# Nanobody mutations against a DUF1893 domain-containing protein

The target is a DUF1893 domain-containing protein from a Clostridiales bacterium. The site is a mostly helical surface with adjoining loops, and the binder is a 116-residue nanobody (VHH).

Target sequence: MRDLEIATERLKQSSHSLVIAKQGRILMSRQDGGIRPLFNTLSELGEDMRGSCVADKVIGKAAAALCVLGGVKGVYTPVMSRDAKGLLADNGIIHSTTLLVPGILNKDRSDLCPLEKLTADTDDYKDIYSIVKEFLGRPI

Starting nanobody: QVQLQESGGGLVQPGGSLRLSCAASGDVSGILLMGWYRQSPGKQRELVATIDDDDYTFHVYSVKGRFTISRENAKNAWYLQMNSLKPEDTGVYYCHALLLSGRSSWGQGTQVTVSS

In silico complex, binder last:
């Protein structure tokens, strides 16, 4: 898939944490970590996100749900959680990863990341979207 | 199912202003993102601005500082205030809704013409 290869190559060649490609070109790239850059993509790309390919440094269940809602067609990440893989597969999104893990860990690697814990009991991408929105409503 | 109807287009001189309106009807409770798009002759439809259900807004670079997206919840209406209009702003403007279901809906469009 050309757009997935483009996004993947850019992600591997740079300090970017998120790259989105469509129709043979990069639509956006970000260096900020966490879920907020991907969440903001819904607003900043609008319908251009539909049919795009996403390369991200880490894809957990929350990130996968945002890809589903945005109508993404392909996802690459070096690190993917099992639940993210399931959600992407169930929604017909092509996905590729270097490492499949049971869950995404926090920065200290002492526990699951907060969003993995908050989304543990649901695979409904609509519920997951609401959880992410509430999570991001905290002051930055 | 959401139905969208745009209004407020017209002919305006360069430097003038217009306000577009988008009225939504049907199952409006599921709208999480509204957007304005435009299509110039011979070009693809392009994003202009979005507003989400928490009033976070985004405007593309070419209109930032000149256009403002807003909403009026009591009327299920969204607006695009267009100031300092330029000939390159000419096109058909569409209202678009992304629903929490993952589906989307388009209005029929309203013509904006910026000409002397």
């Amino acid at each position: 898939m050309r757009d997935l290869e483009i996004a993947t190559e850019r992600l591997k060649q740079s300090s970017h944490s998120l790259v989105i490609a469509k129709q043979g070109r990069i639509l956006m790239s970000r260096q900020d970590g966490g879920i907020r850059p991907l969440f903001n993509t819904l607003s900043e790309l609008g319908e251009d996100m539909r049919g795009s390919c996403v390369a991200d440094k880490v894809i957990g269940k929350a990130a996968a749900a945002l890809c589903v809602l945005g109508g993404v067609k392909g996802v690459y990440t070096p690190v993917m959680s099992r639940d993210a893989k399931g959600l992407l597969a169930d929604n017909g999104i092509i996905h590729s990863t270097t490492l499949l893990v049971p869950g995404i860990l926090n920065k200290d690697r002492s526990d699951l990341c907060p969003l993995e814990k908050l989304t543990a009991d649901t695979d409904d991408y609509k519920d997951i979207y609401s959880i992410v929105k509430e999570f991001l409503g905290r002051p930055i | 199912q959401v139905q969208l109807q745009e209004s407020g287009g017209g002919l305006v001189q360069p430097g003038g202003s217009l306000r577009l309106s988008c009225a939504a009807s049907g199952d409006v409770s599921g709208i999480l993102l509204m957007g304005w798009y435009r299509q110039s002759p011979g070009k693809q439809r392009e994003l202009v601005a979005t507003i989400d259900d928490d009033d976070y807004t985004f405007h593309v670079y070419s209109v930032k500082g000149r256009f403002t997206i807003s909403r009026e919840n009591a009327k299920n209406a969204w607006y695009l205030q267009m100031n300092s209009l330029k000939p390159e702003d000419t096109g058909v403007y569409y209202c678009h809704a992304l629903l929490l279901s993952g589906r989307s809906s388009w209005g029929q469009g309203t013509q904006v013409t910026v000409s002397s």

All structures and binding effects described here are computed, not measured. Numbering runs sequentially along each chain and follows no antibody scheme.

In the starting model, CDR1 rests on target L69 and Y129, CDR2 meets target S43, E44 and K133, and CDR3 reaches target E47, R50, Y125 and K126. The framework covers target L45 and E47. Each candidate is built from the current lead, the best design so far, and compared with it.

## D54Y and F58A

Binder D54 lies against target K133, and binder F58 against target S43 and E44. Our model suggests that D54Y and F58A together hinder recognition of the target. Both new residues keep the same partners. Alanine may cover them less fully, but neither mutation is tested alone. The starting design remains the lead.

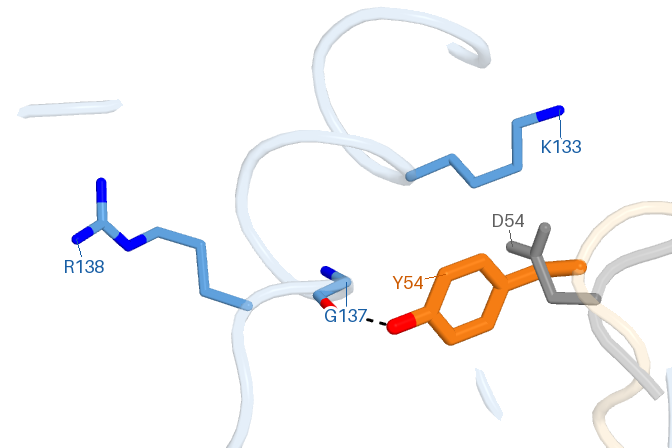
D54Y near target K133, G137 and R138, with the old side chain in gray, the new one in orange and target residues in blue. Dashes in these pictures mark polar contacts in a single prediction; only those that persist from model to model count as bonds in the text.

## D53W

Binder D53, in CDR2, forms a salt bridge with target K133. The sequence containing D53W is predicted to bind much more loosely. The tryptophan settles against target K126 and Y129, binder D52 takes over the bridge, and binder S104 gains hydrogen bonds to target E47 and R50. These gains apparently cannot replace an acid at position 53.

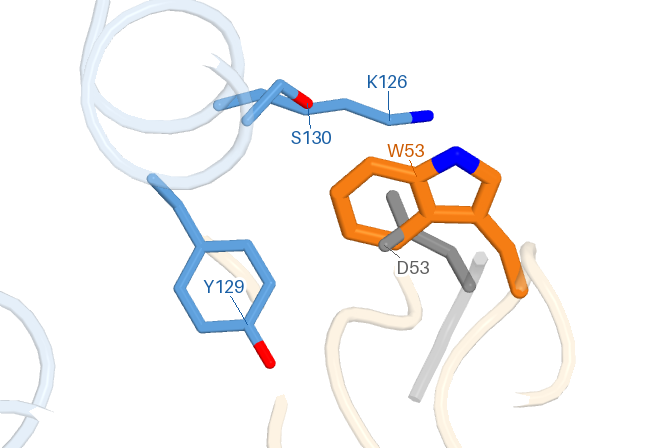
D53W near target K126, Y129 and S130, with the old binder laid onto the new pose.

## T50L

Binder T50, in CDR2, touches target S43 and hydrogen-bonds to its backbone. When you put T50L into the binder, predicted affinity falls sharply. The model cannot place this candidate reliably. Leucine is bulkier and lacks the hydroxyl needed for that bond, either of which could matter.

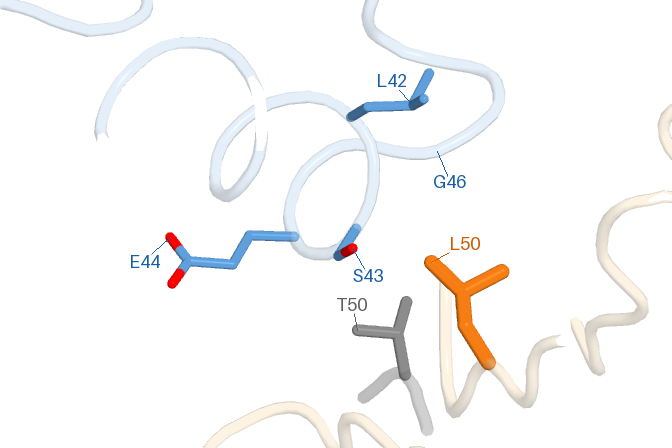
T50L beside target L42, S43, E44 and G46.

## L100I

Binder L100, in CDR3, rests on target K126. With L100I, computed binding comes out stronger than for the current lead. Isoleucine touches the same residue, so the contacts do not explain the gain, though its earlier branching may suit the loop's shape. L100I is carried forward.

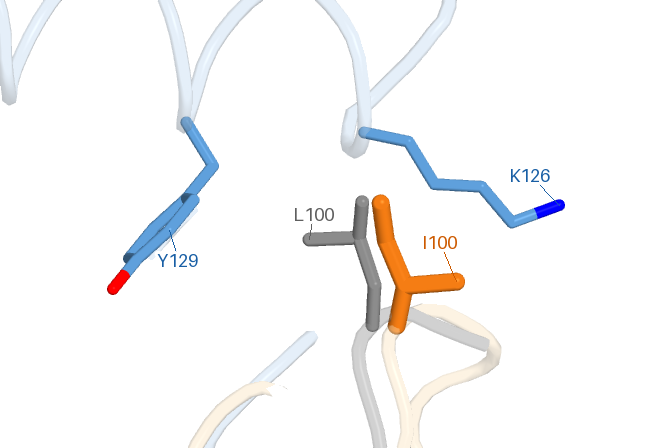
L100I beside target K126 and Y129.

## G102Y

Binder G102, in CDR3, hydrogen-bonds through its backbone to target R50. G102Y yields a binder expected to grip the target far less firmly than the current lead. Tyrosine keeps that bond and adds contact with target V68 and L69, but binder S101 loses its backbone hydrogen bond to target Y125. Making room for the ring probably shifts the loop.

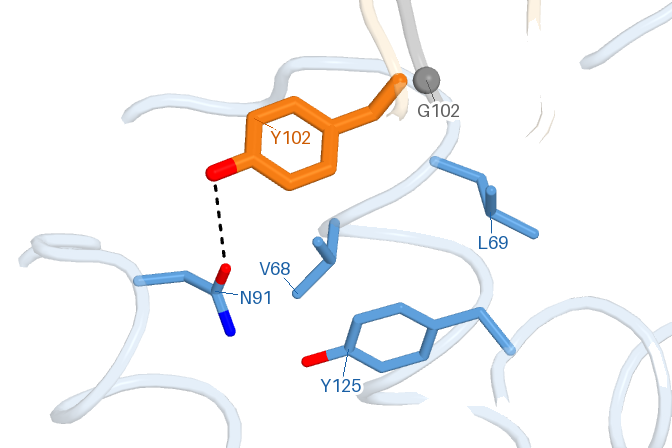
G102Y among target V68, L69, N91 and Y125.

## Y56L

In the current lead, binder Y56 of CDR2 lies against target S43 and R138. Our model suggests that Y56L greatly hinders recognition. Leucine meets target F39 instead, and binder D52 gains bonds to target Y129 and K133. Meanwhile binder L33 leaves target S43, binder L47 leaves target L45, and binder T50 loses its hydrogen bond. The tyrosine may help hold this whole face in register.

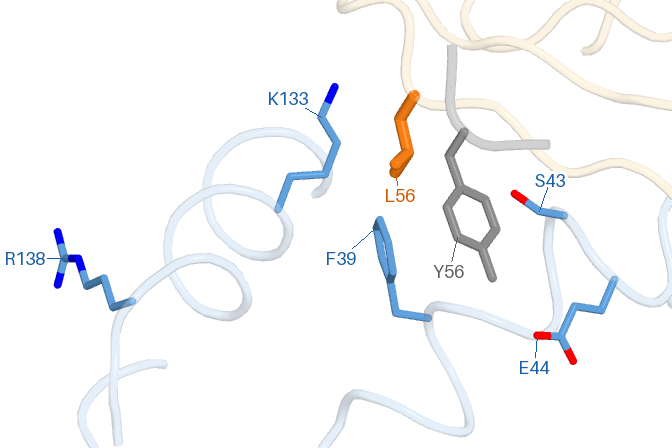
Y56L with target F39, S43, E44, K133 and R138.

## G102F

This candidate puts phenylalanine in place of binder G102, whose backbone bonds to target R50. The sequence containing G102F is predicted to bind far more loosely. As with tyrosine, the bond survives and the ring reaches target V68 and L69, while binder S101 loses its bond to target Y125. Binder L47 also leaves target L45. The shared result points to ring bulk, and not tyrosine's hydroxyl, as the problem.

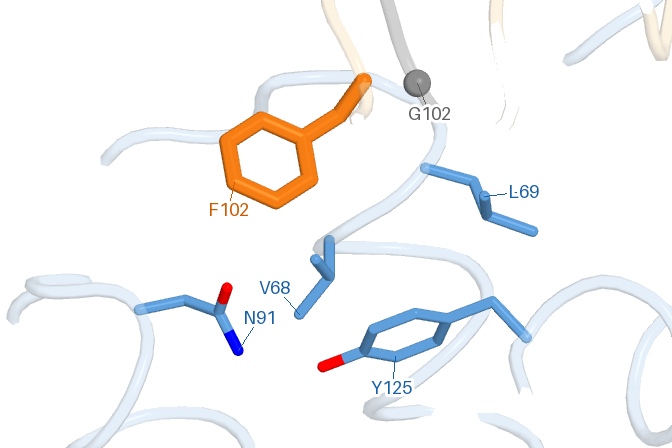
G102F among target V68, L69, N91 and Y125.

## T50N and G102W

Binder T50 bonds to the backbone of target S43, and the backbone of binder G102 bonds to target R50. When you put T50N and G102W in together, predicted affinity drops steeply. No dependable bound structure emerges. The result fits the earlier losses at both positions but cannot be assigned to either mutation.

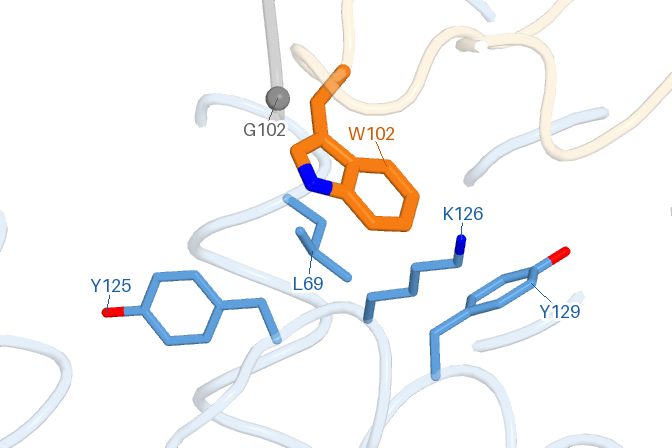
G102W near target L69, Y125, K126 and Y129.

## F58S

Binder F58, in CDR2, covers target S43 and E44. With F58S, modelled binding comes out much weaker than for the current lead. Serine still touches S43 but no longer reaches E44. A broad side chain seems useful here, which also fits the earlier candidate containing F58A.

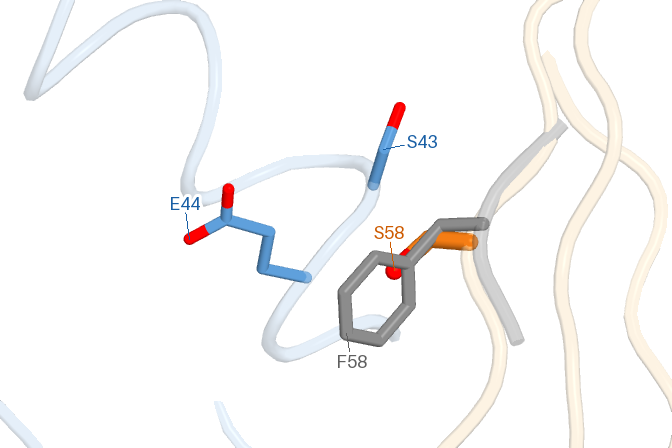
F58S beside target S43 and E44.

## L98Y

Binder L98, in CDR3, only grazes target L42, E47, R50 and L69. L98Y yields a binder predicted to grip more firmly than the current lead. Tyrosine sits against target L42, R50 and L69 and hydrogen-bonds to the backbone of target L69 and G70. Binder L32 and L33 now reach target L42, and the backbone of binder I100 bonds to target Y125.

The ring likely fills space that leucine leaves open, while its hydroxyl finds polar partners at the far end. L98Y joins L100I in the lead.

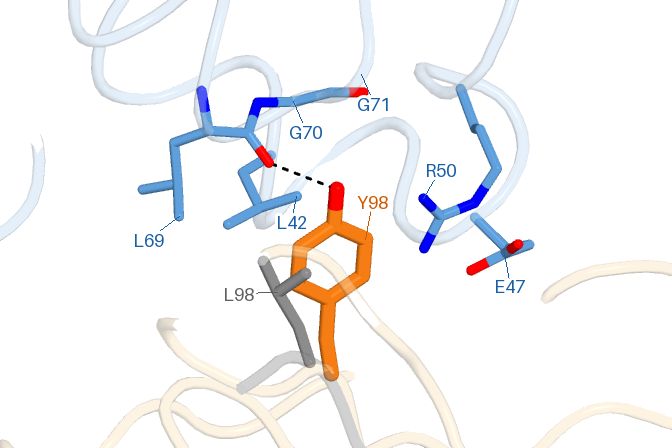
L98Y among target L42, E47, R50, L69, G70 and G71.

## Y56D

Binder Y56 now leans on target R138. Our model suggests that Y56D severely hinders recognition. The complex is too uncertain for its contacts to be read. An acid might seem a natural partner for arginine, but this result and Y56L both suggest that tyrosine's size and shape matter here.

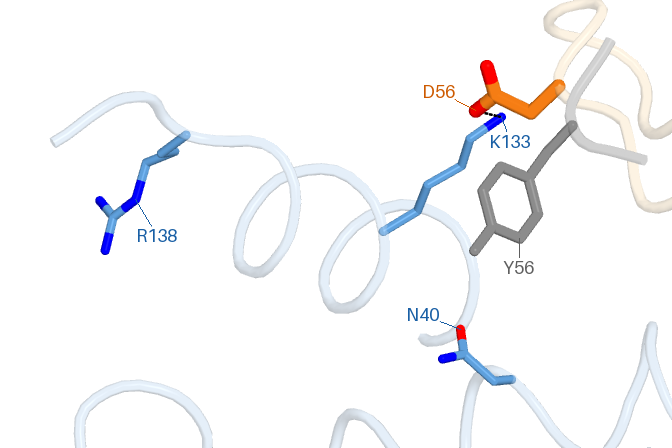
Y56D near target N40, K133 and R138.

## D53E and Y98Q

Binder D53 pairs with target K133, while binder Y98 touches target L42, R50 and L69 and bonds to the backbone of target L69 and G70. The sequence containing D53E and Y98Q is computed to bind much more loosely. Glutamate preserves the salt bridge, glutamine retains only the bond to L69, and binder L32 loses target L42. Removing the ring is a plausible cause, although the longer acid may also contribute.

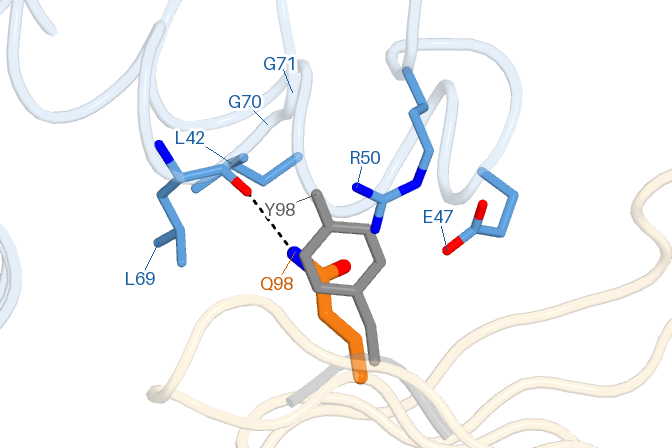
Y98Q among target L42, E47, R50, L69, G70 and G71.

## L32I and R103G

Binder L32, in CDR1, contacts target L42, L69 and Y129, and binder R103, in CDR3, just brushes target R50. When you put L32I and R103G into the binder, predicted affinity rises. Isoleucine keeps L69 and Y129 but gives up L42, glycine stays marginal, and binder S104 loses a hydrogen bond to target E47.

These contacts do not account for the gain. Removing a positive charge near target R50 might help, but the two mutations are not separated. Both are carried forward.

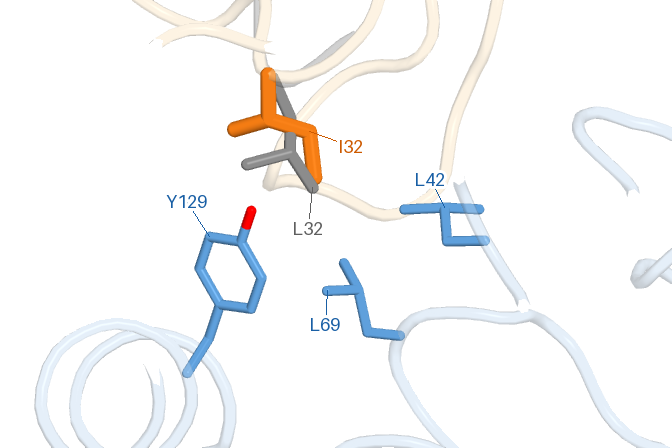
L32I beside target L42, L69 and Y129.

## D53W on the updated lead

Binder D53 still forms its salt bridge with target K133. With D53W, computed binding comes out far weaker than for the current lead. Tryptophan lies against target F39 and K133, and neither position 53 nor binder D54 keeps a bridge to that lysine. Binder Y98 loses its packing against target L69, though binder S104 regains its bond to target E47. Losses in two backgrounds suggest that a small acid suits this position better than a large ring.

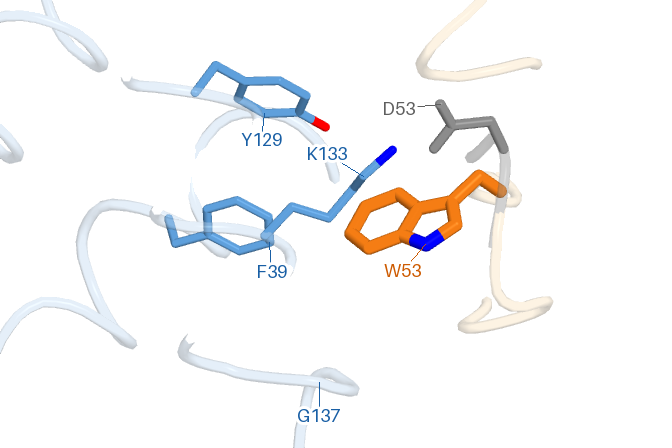
D53W near target F39, Y129, K133 and G137.

## L33S

Binder L33, in CDR1, sits on target L42 and S43. L33S yields a binder expected to hold the target much less firmly than the current lead. Serine hardly reaches S43. Binder Y56, I100 and G103 gain contacts with target E44, L69 and R50, respectively, but binder L47 leaves target L45, binder F58 leaves target S43, and binder D54 loses its salt bridge. Leucine's nonpolar bulk probably helps seat the binder on this helix.

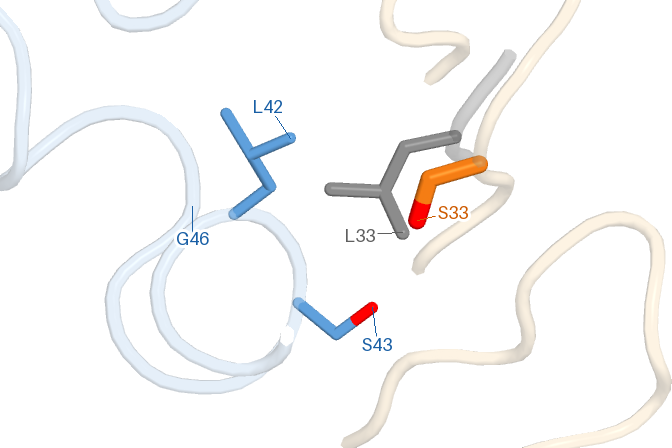
L33S beside target L42, S43 and G46.

## L33K

Here lysine replaces binder L33 over target L42 and S43. Our model suggests that L33K strongly hinders recognition. It gives no trustworthy arrangement of the complex. Burying a charge beside a leucine is likely costly, and both mutations at this position point to a need for a hydrophobic side chain.

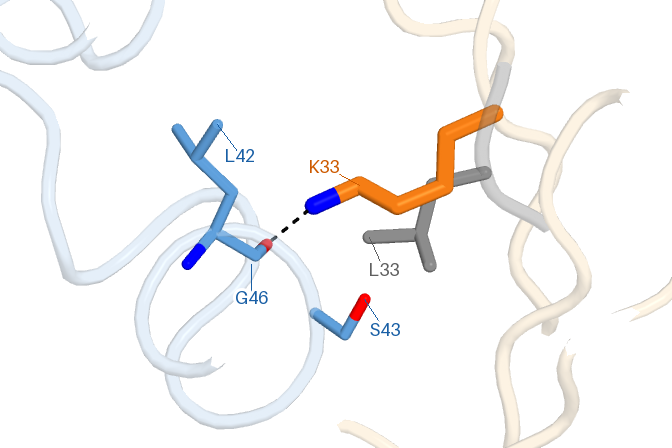
L33K beside target L42, S43 and G46.

## L32I, L98Y, L100I and R103G together

The best design carries these four mutations. It is predicted to bind far better than the starting nanobody, and its interface is modelled with confidence.

Final sequence: QVQLQESGGGLVQPGGSLRLSCAASGDVSGIILMGWYRQSPGKQRELVATIDDDDYTFHVYSVKGRFTISRENAKNAWYLQMNSLKPEDTGVYYCHAYLISGGSSWGQGTQVTVSS

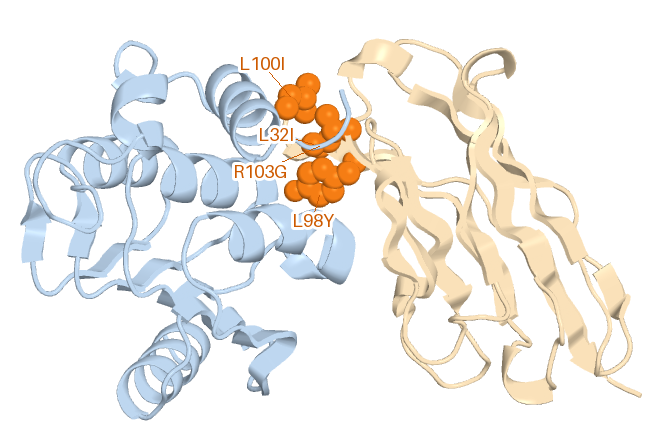
The final complex, with the target in pale blue, the binder in pale orange and side chains that differ from the start as orange spheres.

## What this target wants from a binder

The predictions favor hydrophobic cover over target L42, L69 and Y129, supplied by binder I32, L33, Y98 and I100. Tyrosine at 98 appears especially well suited, combining packing with hydrogen bonds to the target backbone. Isoleucine is preferred to leucine at 100, while binder I32 and G103 are supported only as a pair.

Around target S43 and E44, the predictions favor a small hydrogen-bonding threonine at binder position 50 and aromatic rings at 56 and 58. Target K133 is met by the acids D53 and D54 of the binder. Binder Y37, H96 and W106 surround target E47, and binder L47 covers target L45, though no candidate tests these four positions.

The predictions disfavor aromatic rings at binder position 102, tryptophan at 53, leucine at 50, polar or charged residues at 33, and removal of the rings at 56 or 58. New contacts alone are a poor guide, since several candidates gain them while disturbing existing ones and are predicted to bind more weakly.